The target was an Apple domain of mouse plasma kallikrein, with the sequence: CHRDIYKGLDMRGSNFNISKTDNIEECQKLCTNNFHCQFFTYATSAFYRPEYRKKCLLKHSASGTPTSIKSADNLVSGFSLKSC

The starting antibody Fv had the sequence: VH: EVQLVQSGAEVKKPGASVKVSCKASGYTLTKVMHHWVRQAPGQGLEWIGGIDLSKDTTKYRRKFQGRVTMTADTSTSTVYMELSSLRSEDTAVYYCTRDFEGYNFPNADYWGQGTLVTVSS VL: DVQVTQSPSSLSASVGDRVTITCRSSQSEDEDVDLDSYSWYLHKPGKAPQLLIYGEEIRASGVPDRFSGSGSGTDFTLTISSLQPEDFATYYCLQSDLNTATFGQGTKVEIK

Modelled complex:
């Protein structure tokens, strides 16, 4: 169970859903409630590309963990809490 | 049950416009995006654009910018695509489709039956 | 615009064969934001396309488990583990993001 929130990180994998949420907690809740979602990346309202601000990217991978991790300003990543 | 029913075949002359309708049933029109895809004879599938009614936004492939308009009428649960300044290369079967509820990617799970538009002199 | 290239353009196979189709996107893995989603469609003449795989690996509802997808970076594969008579069709990959979607040119799978 990985409860931590990772600011300034893009946890990469297979994107299958993108939704607007008001905050990261809502994004994590969407991931936790989605059967396929294992981890997510959320773009804050300060993200440099306006069209992606407050966007919640739901992701998965074959291993259940990110395939790569990249530093990125105003992205926040985390894991599904369904195993908690 | 989800259904998308499109208007009938059209024959047009070069320079004219065509407006294809797509009537949706079995779901709430404003909960998903709708897209239009075409296939010209002997060619592959080509995405034209999409409409998101919840955000009142449209997105079009660059080659169609200025010639395509996508609209909807929520009172009749119908989406429309209008293509203007028609040329012979616009001859194709045009499909409407919806994506999964809650997704913004064109993950098109239901499709209309297709509308043949023929552009000839 | 992103370019999406499928390989092969066509193939001949028999019922029971394992078939693999690849899709390559011109998008870079080094993009600042990982925004892309990849999906696979089946298309038969006179019928509407059918979604098989979305999110690179997730089978759409009702799609048999002989269909599987995988991906790495800009290279993605669709595998049919044991080809059935109803699987002879043209297959398309689709790359999408918030702004656009781009189909590959298609792969026609024919009876040998």
């Amino acid at each position: 169970c990985h409860r931590d929130i990772y600011k300034g990180l893009d946890m990469r994998g297979s994107n299958f859903n993108i939704s607007k949420t008001d905050n990261i907690e809502e994004c994590q809740k969407l991931c936790t409630n989605n059967f396929h979602c294992q981890f997510f990346t959320y773009a804050t309202s300060a993200f440099y590309r306006p069209e992606y601000r407050k966007k919640c990217l739901l992701k998965h991978s074959a291993s259940g963990t990110p395939t790569s991790i990249k530093s990125a300003d105003n992205l926040v990543s985390g894991f599904s809490l369904k195993s908690c | 049950e989800v259904q998308l029913v499109q208007s009938g075949a059209e024959v047009k002359k070069p320079g004219a416009s065509v407006k294809v309708s797509c009537k949706a049933s079995g779901y709430t029109l404003t909960k998903v995006m709708h897209h239009w895809v075409r296939q010209a004879p002997g060619q592959g599938l080509e995405w034209i654009g999409g409409i998101d009614l919840s955000k009142d936004t449209t997105k079009y492939r660059r080659k169609f910018q200025g010639r395509v308009t996508m609209t909807a009428d929520t009172s009749t649960s119908t989406v429309y695509m209008e293509l203007s300044s028609l040329r012979s290369e616009d001859t194709a079967v045009y499909y409407c489709t919806r994506d999964f509820e809650g997704y913004n990617f064109p993950n098109a799970d239901y499709w209309g039956q297709g509308t043949l538009v023929t552009v000839s002199s | 615009d992103v370019q999406v290239t499928q390989s092969p353009s066509s193939l001949s196979a028999s019922v029971g064969d394992r078939v693999t189709i690849t899709c390559r996107s011109s998008q870079s893995e080094d993009e600042d934001v990982d925004l892309d989603s990849y999906s696979w469609y089946l298309h038969k003449p006179g019928k509407a396309p059918q979604l098989l795989i979305y999110g690179e690996e997730i089978r759409a509802s009702g799609v048999p488990d002989r269909f599987s997808g995988s991906g790495s970076g800009t290279d993605f594969t669709l595998t049919i583990s044991s080809l059935q008579p109803e699987d002879f069709a043209t297959y398309y990959c689709l790359q999408s993001d918030l702004n656009t979607a781009t189909f590959g040119q298609g792969t026609k799978v024919e009876i040998k």

All structures and effects on binding described here were computed rather than measured, and are best read as plausible estimates.

The first candidate carried H:Tyr103→Leu + L:Val33→Met + L:Ile58→Arg and scored below the starting design, which was retained. (H: and L: mark the sequentially numbered heavy and light chains; target residues have no prefix.) In CDR-L1, the longer methionine left Phe47 and reached toward Thr41, Tyr52 and Leu57. In CDR-L2, the arginine hydrogen-bonded to His36 and His60 but gave up the isoleucine's contact with Phe16, which L:Tyr54 also lost. H:Leu103 kept the tyrosine's partners. Poorer nonpolar cover of the two phenylalanines may have outweighed the gains.

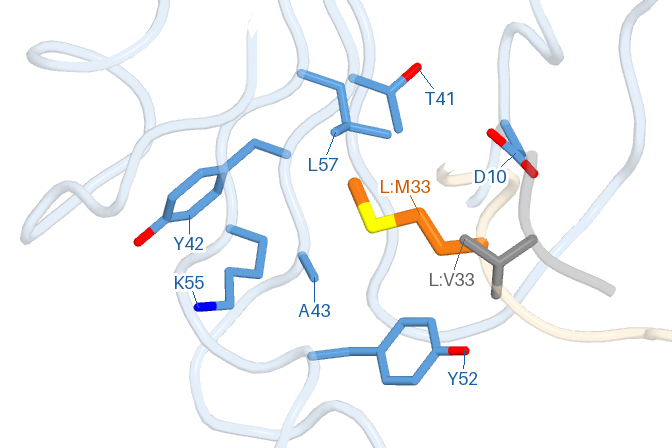
L:Val33→Met is shown with Thr41, Tyr52, Lys55 and Leu57, with the old side chain gray, the new one orange and target residues blue. Dashes in these pictures mark polar contacts in a single prediction; only those that persist from model to model count as bonds in the text.

With H:Asn104→Glu + L:Leu98→Ile, predicted affinity was higher, and this became the best design so far. In CDR-H3, the asparagine had used its side chain to bond to the backbone of Ile18. The glutamate bonded there through its own backbone, while its carboxylate formed a salt bridge with target Lys55. The CDR-L3 isoleucine stayed against Ile18 and Tyr52 and also reached Glu51. Charge pairing offered a likely explanation, although the changes were not tested separately.

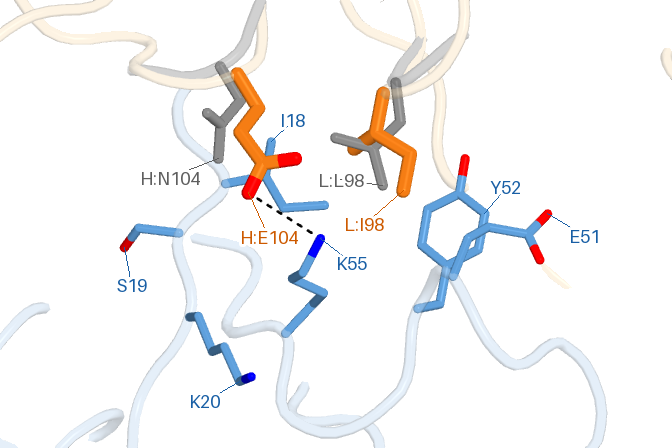
H:Asn104→Glu + L:Leu98→Ile are shown with Ile18, Glu51, Tyr52 and Lys55.

The combination H:Leu53→Pro + L:Asp36→Thr + L:Ile58→Leu left the modelled interaction about as strong and was not kept. Neither residue at H:53 made lasting contact with the target. L:36 bonded to Asn15 through its backbone, which threonine could also supply, and leucine at L:58 covered Phe16, His36 and His60 just as its isomer had.

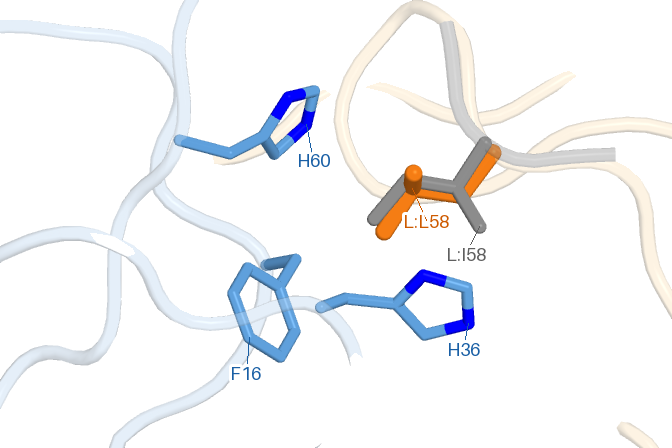
L:Ile58→Leu is shown beside Phe16, His36 and His60.

The fourth candidate, H:Leu29→Phe + H:Lys55→Gln + L:Glu57→Asp, scored about level with the second, which remained the best design so far. H:29 lay outside the interface. In CDR-H2, the glutamine lost the lysine's contact with Lys20 and only grazed target Lys55. The shorter acid at L:57 no longer rested against His60 but preserved the hydrogen bond to it, suggesting that the lost contacts were peripheral.

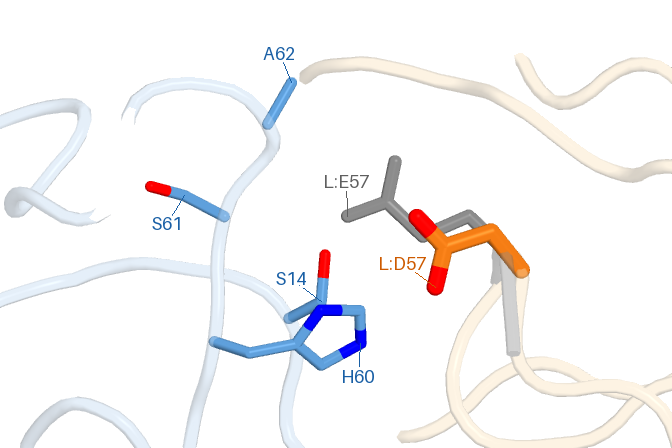
L:Glu57→Asp is shown with Ser14, His60, Ser61 and Ala62.

Next, L:Asp32→Trp + L:Asp36→Asn + L:Ile98→Leu was predicted to be tolerated, without a gain that would carry it forward. The tryptophan exchanged a hydrogen bond to Tyr48 for broad contact with Phe47, Tyr48, Ala72 and Asp73. The backbone bond from L:36 to Asn15 survived, and the restored leucine still lay against Ile18 and Tyr52. In this combination, a larger aromatic surface brought no net benefit.

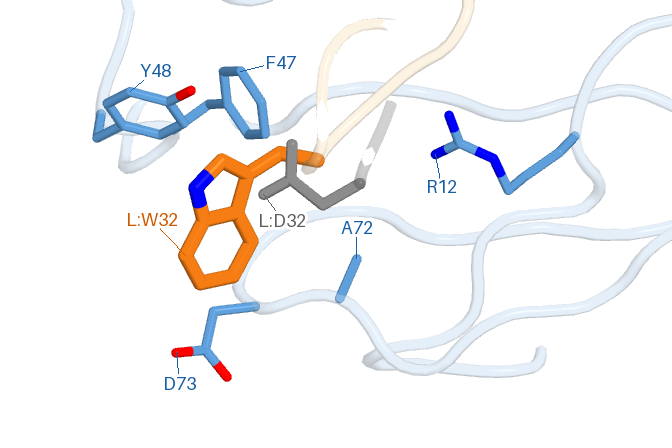
L:Asp32→Trp is shown among Arg12, Phe47, Tyr48, Ala72 and Asp73.

The changes L:Asp34→Tyr + L:Gly55→Tyr + L:Glu57→Asn made the modelled interaction far weaker and were discarded. L:Tyr34 added contacts with Gly13 and Ser68, while L:Tyr55 replaced the glycine's backbone bond to His60 with contacts to Asn15 and Phe16. L:Asn57 also let go of His60. The binder shifted on the target, and H:Glu104 lost both its backbone bond to Ile18 and its salt bridge. Bulky rings in place of small residues may have pushed the antibody out of register.

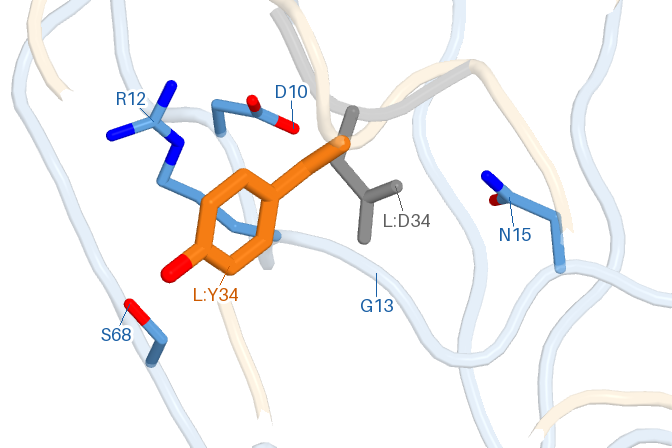
L:Asp34→Tyr is shown with Arg12, Gly13, Asn15 and Ser68.

The seventh candidate, H:Phe105→Leu + L:Asp34→Asn + L:Ser37→Leu, was a poorer predicted binder than the second. The phenylalanine had spanned Asn15 through Ile18 and reached Leu57, whereas its replacement touched only Ile18. L:Leu37 took over part of that surface but could not make the serine's hydrogen bond to the Asn15 backbone. L:Asn34 lost contact with Arg12, plausibly because a neutral amide attracts arginine less than an acid does. Any of these losses could have contributed.

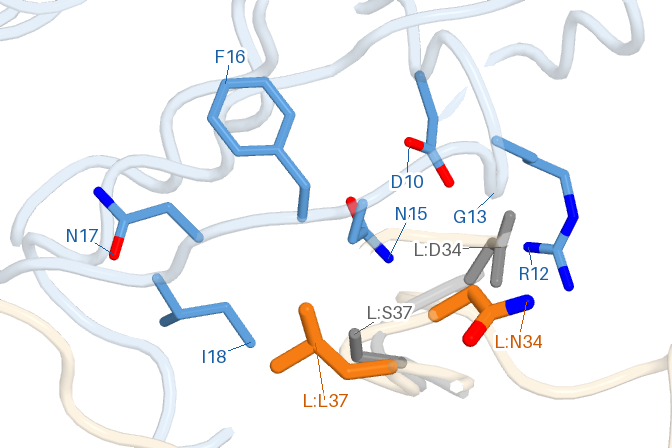
L:Asp34→Asn + L:Ser37→Leu are shown with Arg12, Asn15, Phe16 and Ile18.

For L:Glu31→Asp + L:Val33→Ile + L:Glu57→Asp, predicted affinity was lower, and the second candidate again stood. The backbone bond from L:31 moved from Arg12 to Lys70, and the isoleucine touched Leu75 as well as Phe47. Farther away, H:Glu104 no longer lay against Ile18, nor H:Phe105 against Phe16. L:Asp57 kept its bond to His60 and had been tolerated earlier, so the conservative CDR-L1 changes seemed the likelier cause.

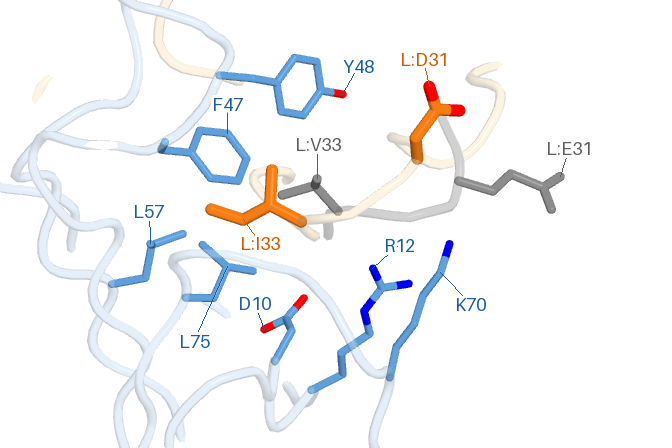
L:Glu31→Asp + L:Val33→Ile are shown with Arg12, Phe47, Lys70 and Leu75.

Introducing H:Lys55→Ser + H:Phe100→Leu + L:Asp36→Thr left predicted affinity essentially unchanged, and the set was not adopted. The short serine did not reach Lys20, neither residue at H:100 engaged the target consistently, and threonine again preserved the backbone bond to Asn15. These positions appeared to ask little of their side chains.

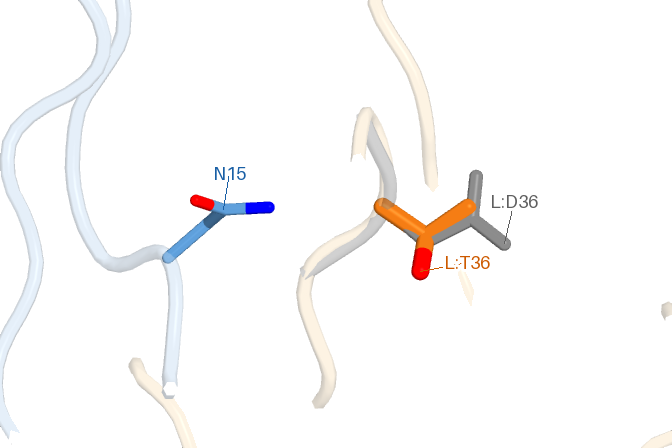
L:Asp36→Thr is shown next to Asn15.

The tenth candidate, H:Glu101→Gly + H:Glu104→Val + L:Glu56→Gln, scored above the second and replaced it as the best design so far. The valine gave up the contacts with Ile18 and target Lys55, and H:Phe105 withdrew from Phe16 through Ile18. The glycine lost a hydrogen bond to Asn34 but bonded through its backbone to Asn17 and Ile18, so its flexibility may have offered another way to hold this strand. In CDR-L2, the glutamine bonded to the Asn15 backbone, whereas the glutamate had engaged Ser14. An amide can donate a hydrogen bond to a backbone carbonyl, which a carboxylate cannot.

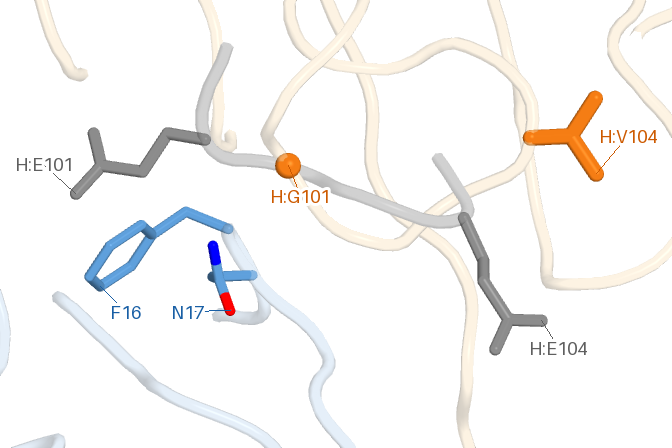
H:Glu101→Gly + H:Glu104→Val are shown near Phe16 and Asn17, with the old binder superimposed on the new pose.

From there, H:Gly101→Glu + H:Val104→Glu + L:Ile58→Leu gave a slightly better predicted binder, which was carried forward. The restored glutamates recovered their bonds to Asn34, Ile18 and target Lys55, H:Asp99 gained a hydrogen bond to Asn17, and the leucine kept the isoleucine's partners. This eleventh candidate differed from the second only by L:Gln56 and L:Leu58. Because that leucine had earlier belonged to a neutral set, the glutamine was the more probable source of the advantage over the second candidate.

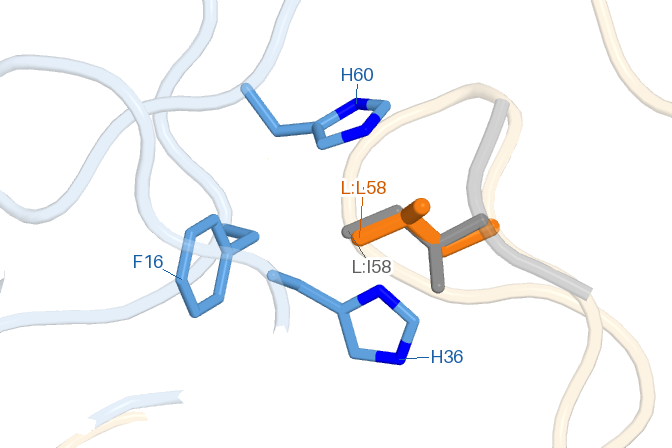
L:Ile58→Leu is shown against Phe16, His36 and His60.

The pair H:Lys55→Tyr + H:Glu104→Met was predicted to be damaging and was dropped. The tyrosine still touched Lys20 but lost the hydrogen bond to its backbone. The methionine held Ile18 and lay against target Lys55 without pairing with its charge, while the bonds from H:Asp99 to Asn17 and H:Glu101 to Asn34 disappeared. The missing salt bridge may have mattered in this loop arrangement, although the tenth candidate had managed without it.

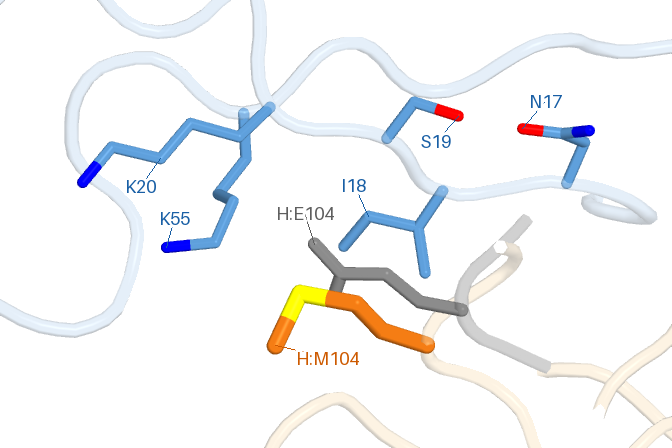
H:Glu104→Met is shown with Asn17, Ile18, Lys20 and Lys55.

With H:Lys55→Arg + H:Asp99→Asn + L:Gln56→Glu, the design scored far below the eleventh candidate. The arginine left Lys20 and came close to target Lys55, where like charges would be expected to repel. H:Asn99 lost the bond to Asn17, and L:Glu56 returned from the Asn15 backbone to Ser14. Since glutamine and serine at H:55 had been tolerated, leaving Lys20 probably mattered less than the repulsion or the other lost bonds.

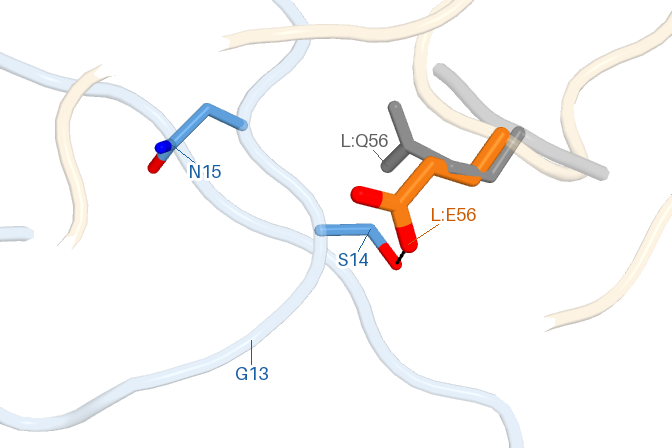
L:Gln56→Glu is shown beside Gly13, Ser14 and Asn15.

The set H:Glu101→Thr + L:Asp34→Lys + L:Ile98→Asn lowered predicted affinity and was not retained. The threonine lost the bond to Asn34, and the polar asparagine only skimmed Tyr52, where isoleucine had made nonpolar contact. The lysine kept the backbone bond to Asn15 but lost contact with Arg12 and Gly13, consistent with a positive side chain being poorly suited beside arginine. The share of each change could not be resolved.

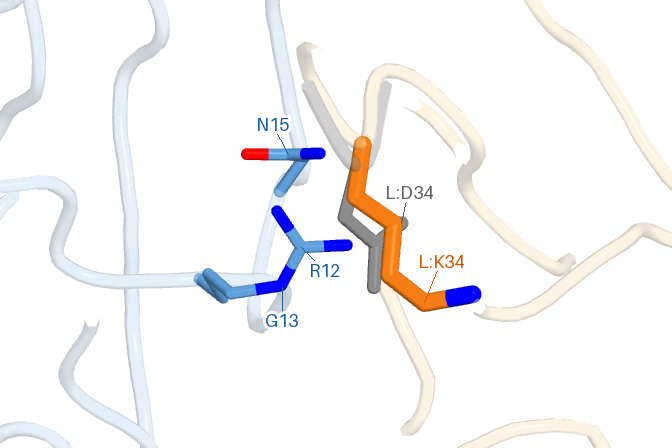
L:Asp34→Lys is shown with Arg12, Gly13 and Asn15.

After H:Glu101→Asn + L:Asp32→Gln + L:Leu35→Tyr, the modelled interaction was weaker than in the best design so far. H:Asn101 made no stable contact, and L:Gln32 kept its bonds to Arg12 and Tyr48 but lost the aspartate's salt bridge with Arg49. The tyrosine retained Tyr52 and Leu57 and extended to Ile18. It may have crowded CDR-H3, because H:Asp99 and H:Phe105 both lost hydrogen bonds to Asn17.

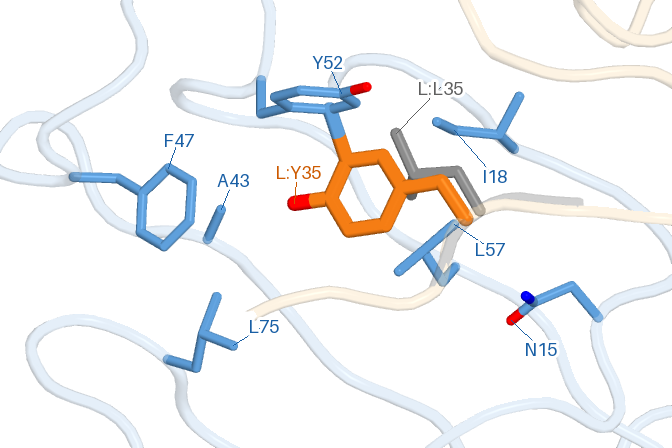
L:Leu35→Tyr is shown among Ile18, Phe47, Tyr52 and Leu57.

The eleventh candidate was the best overall, a far better predicted binder than the starting design, with a confidently modelled interface. It carried H:Asn104→Glu + L:Glu56→Gln + L:Ile58→Leu + L:Leu98→Ile and had the sequence: VH: EVQLVQSGAEVKKPGASVKVSCKASGYTLTKVMHHWVRQAPGQGLEWIGGIDLSKDTTKYRRKFQGRVTMTADTSTSTVYMELSSLRSEDTAVYYCTRDFEGYEFPNADYWGQGTLVTVSS VL: DVQVTQSPSSLSASVGDRVTITCRSSQSEDEDVDLDSYSWYLHKPGKAPQLLIYGQELRASGVPDRFSGSGSGTDFTLTISSLQPEDFATYYCLQSDINTATFGQGTKVEIK

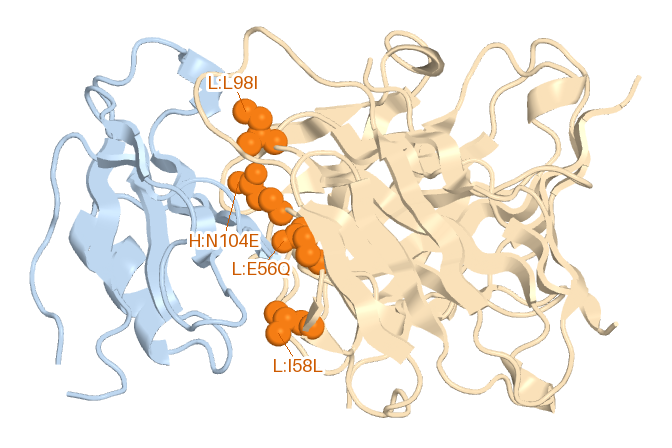
The final complex is shown with the target pale blue, the binder pale orange and the side chains that differ from the start as orange spheres.

Because changes always came in groups, the preferences of single positions remained inferences. The predictions favored a binder that held the target from Asn15 to Ile18 with hydrogen bonds, many involving backbone. This suited glutamine at L:56, a small hydroxyl side chain at L:37 and aspartate at H:99, with the aromatic ring of H:Phe105 lying along the strand. Acids were favored opposite basic residues: H:Glu104 at target Lys55, L:Asp34 at Arg12 and, less strictly, L:Asp32 at Arg49. Moderately sized aliphatic residues suited the nonpolar patches, with L:Val33, L:Leu35 and leucine or isoleucine at L:98 around Phe47 and Tyr52, and either isomer at L:58 over Phe16. L:36, which bound through its backbone, accepted other small polar residues. The predictions disfavored combinations that enlarged L:33, put bulky rings at L:34, L:35 or L:55, made the nonpolar contacts polar, or placed a new basic side chain beside target Arg12 or Lys55.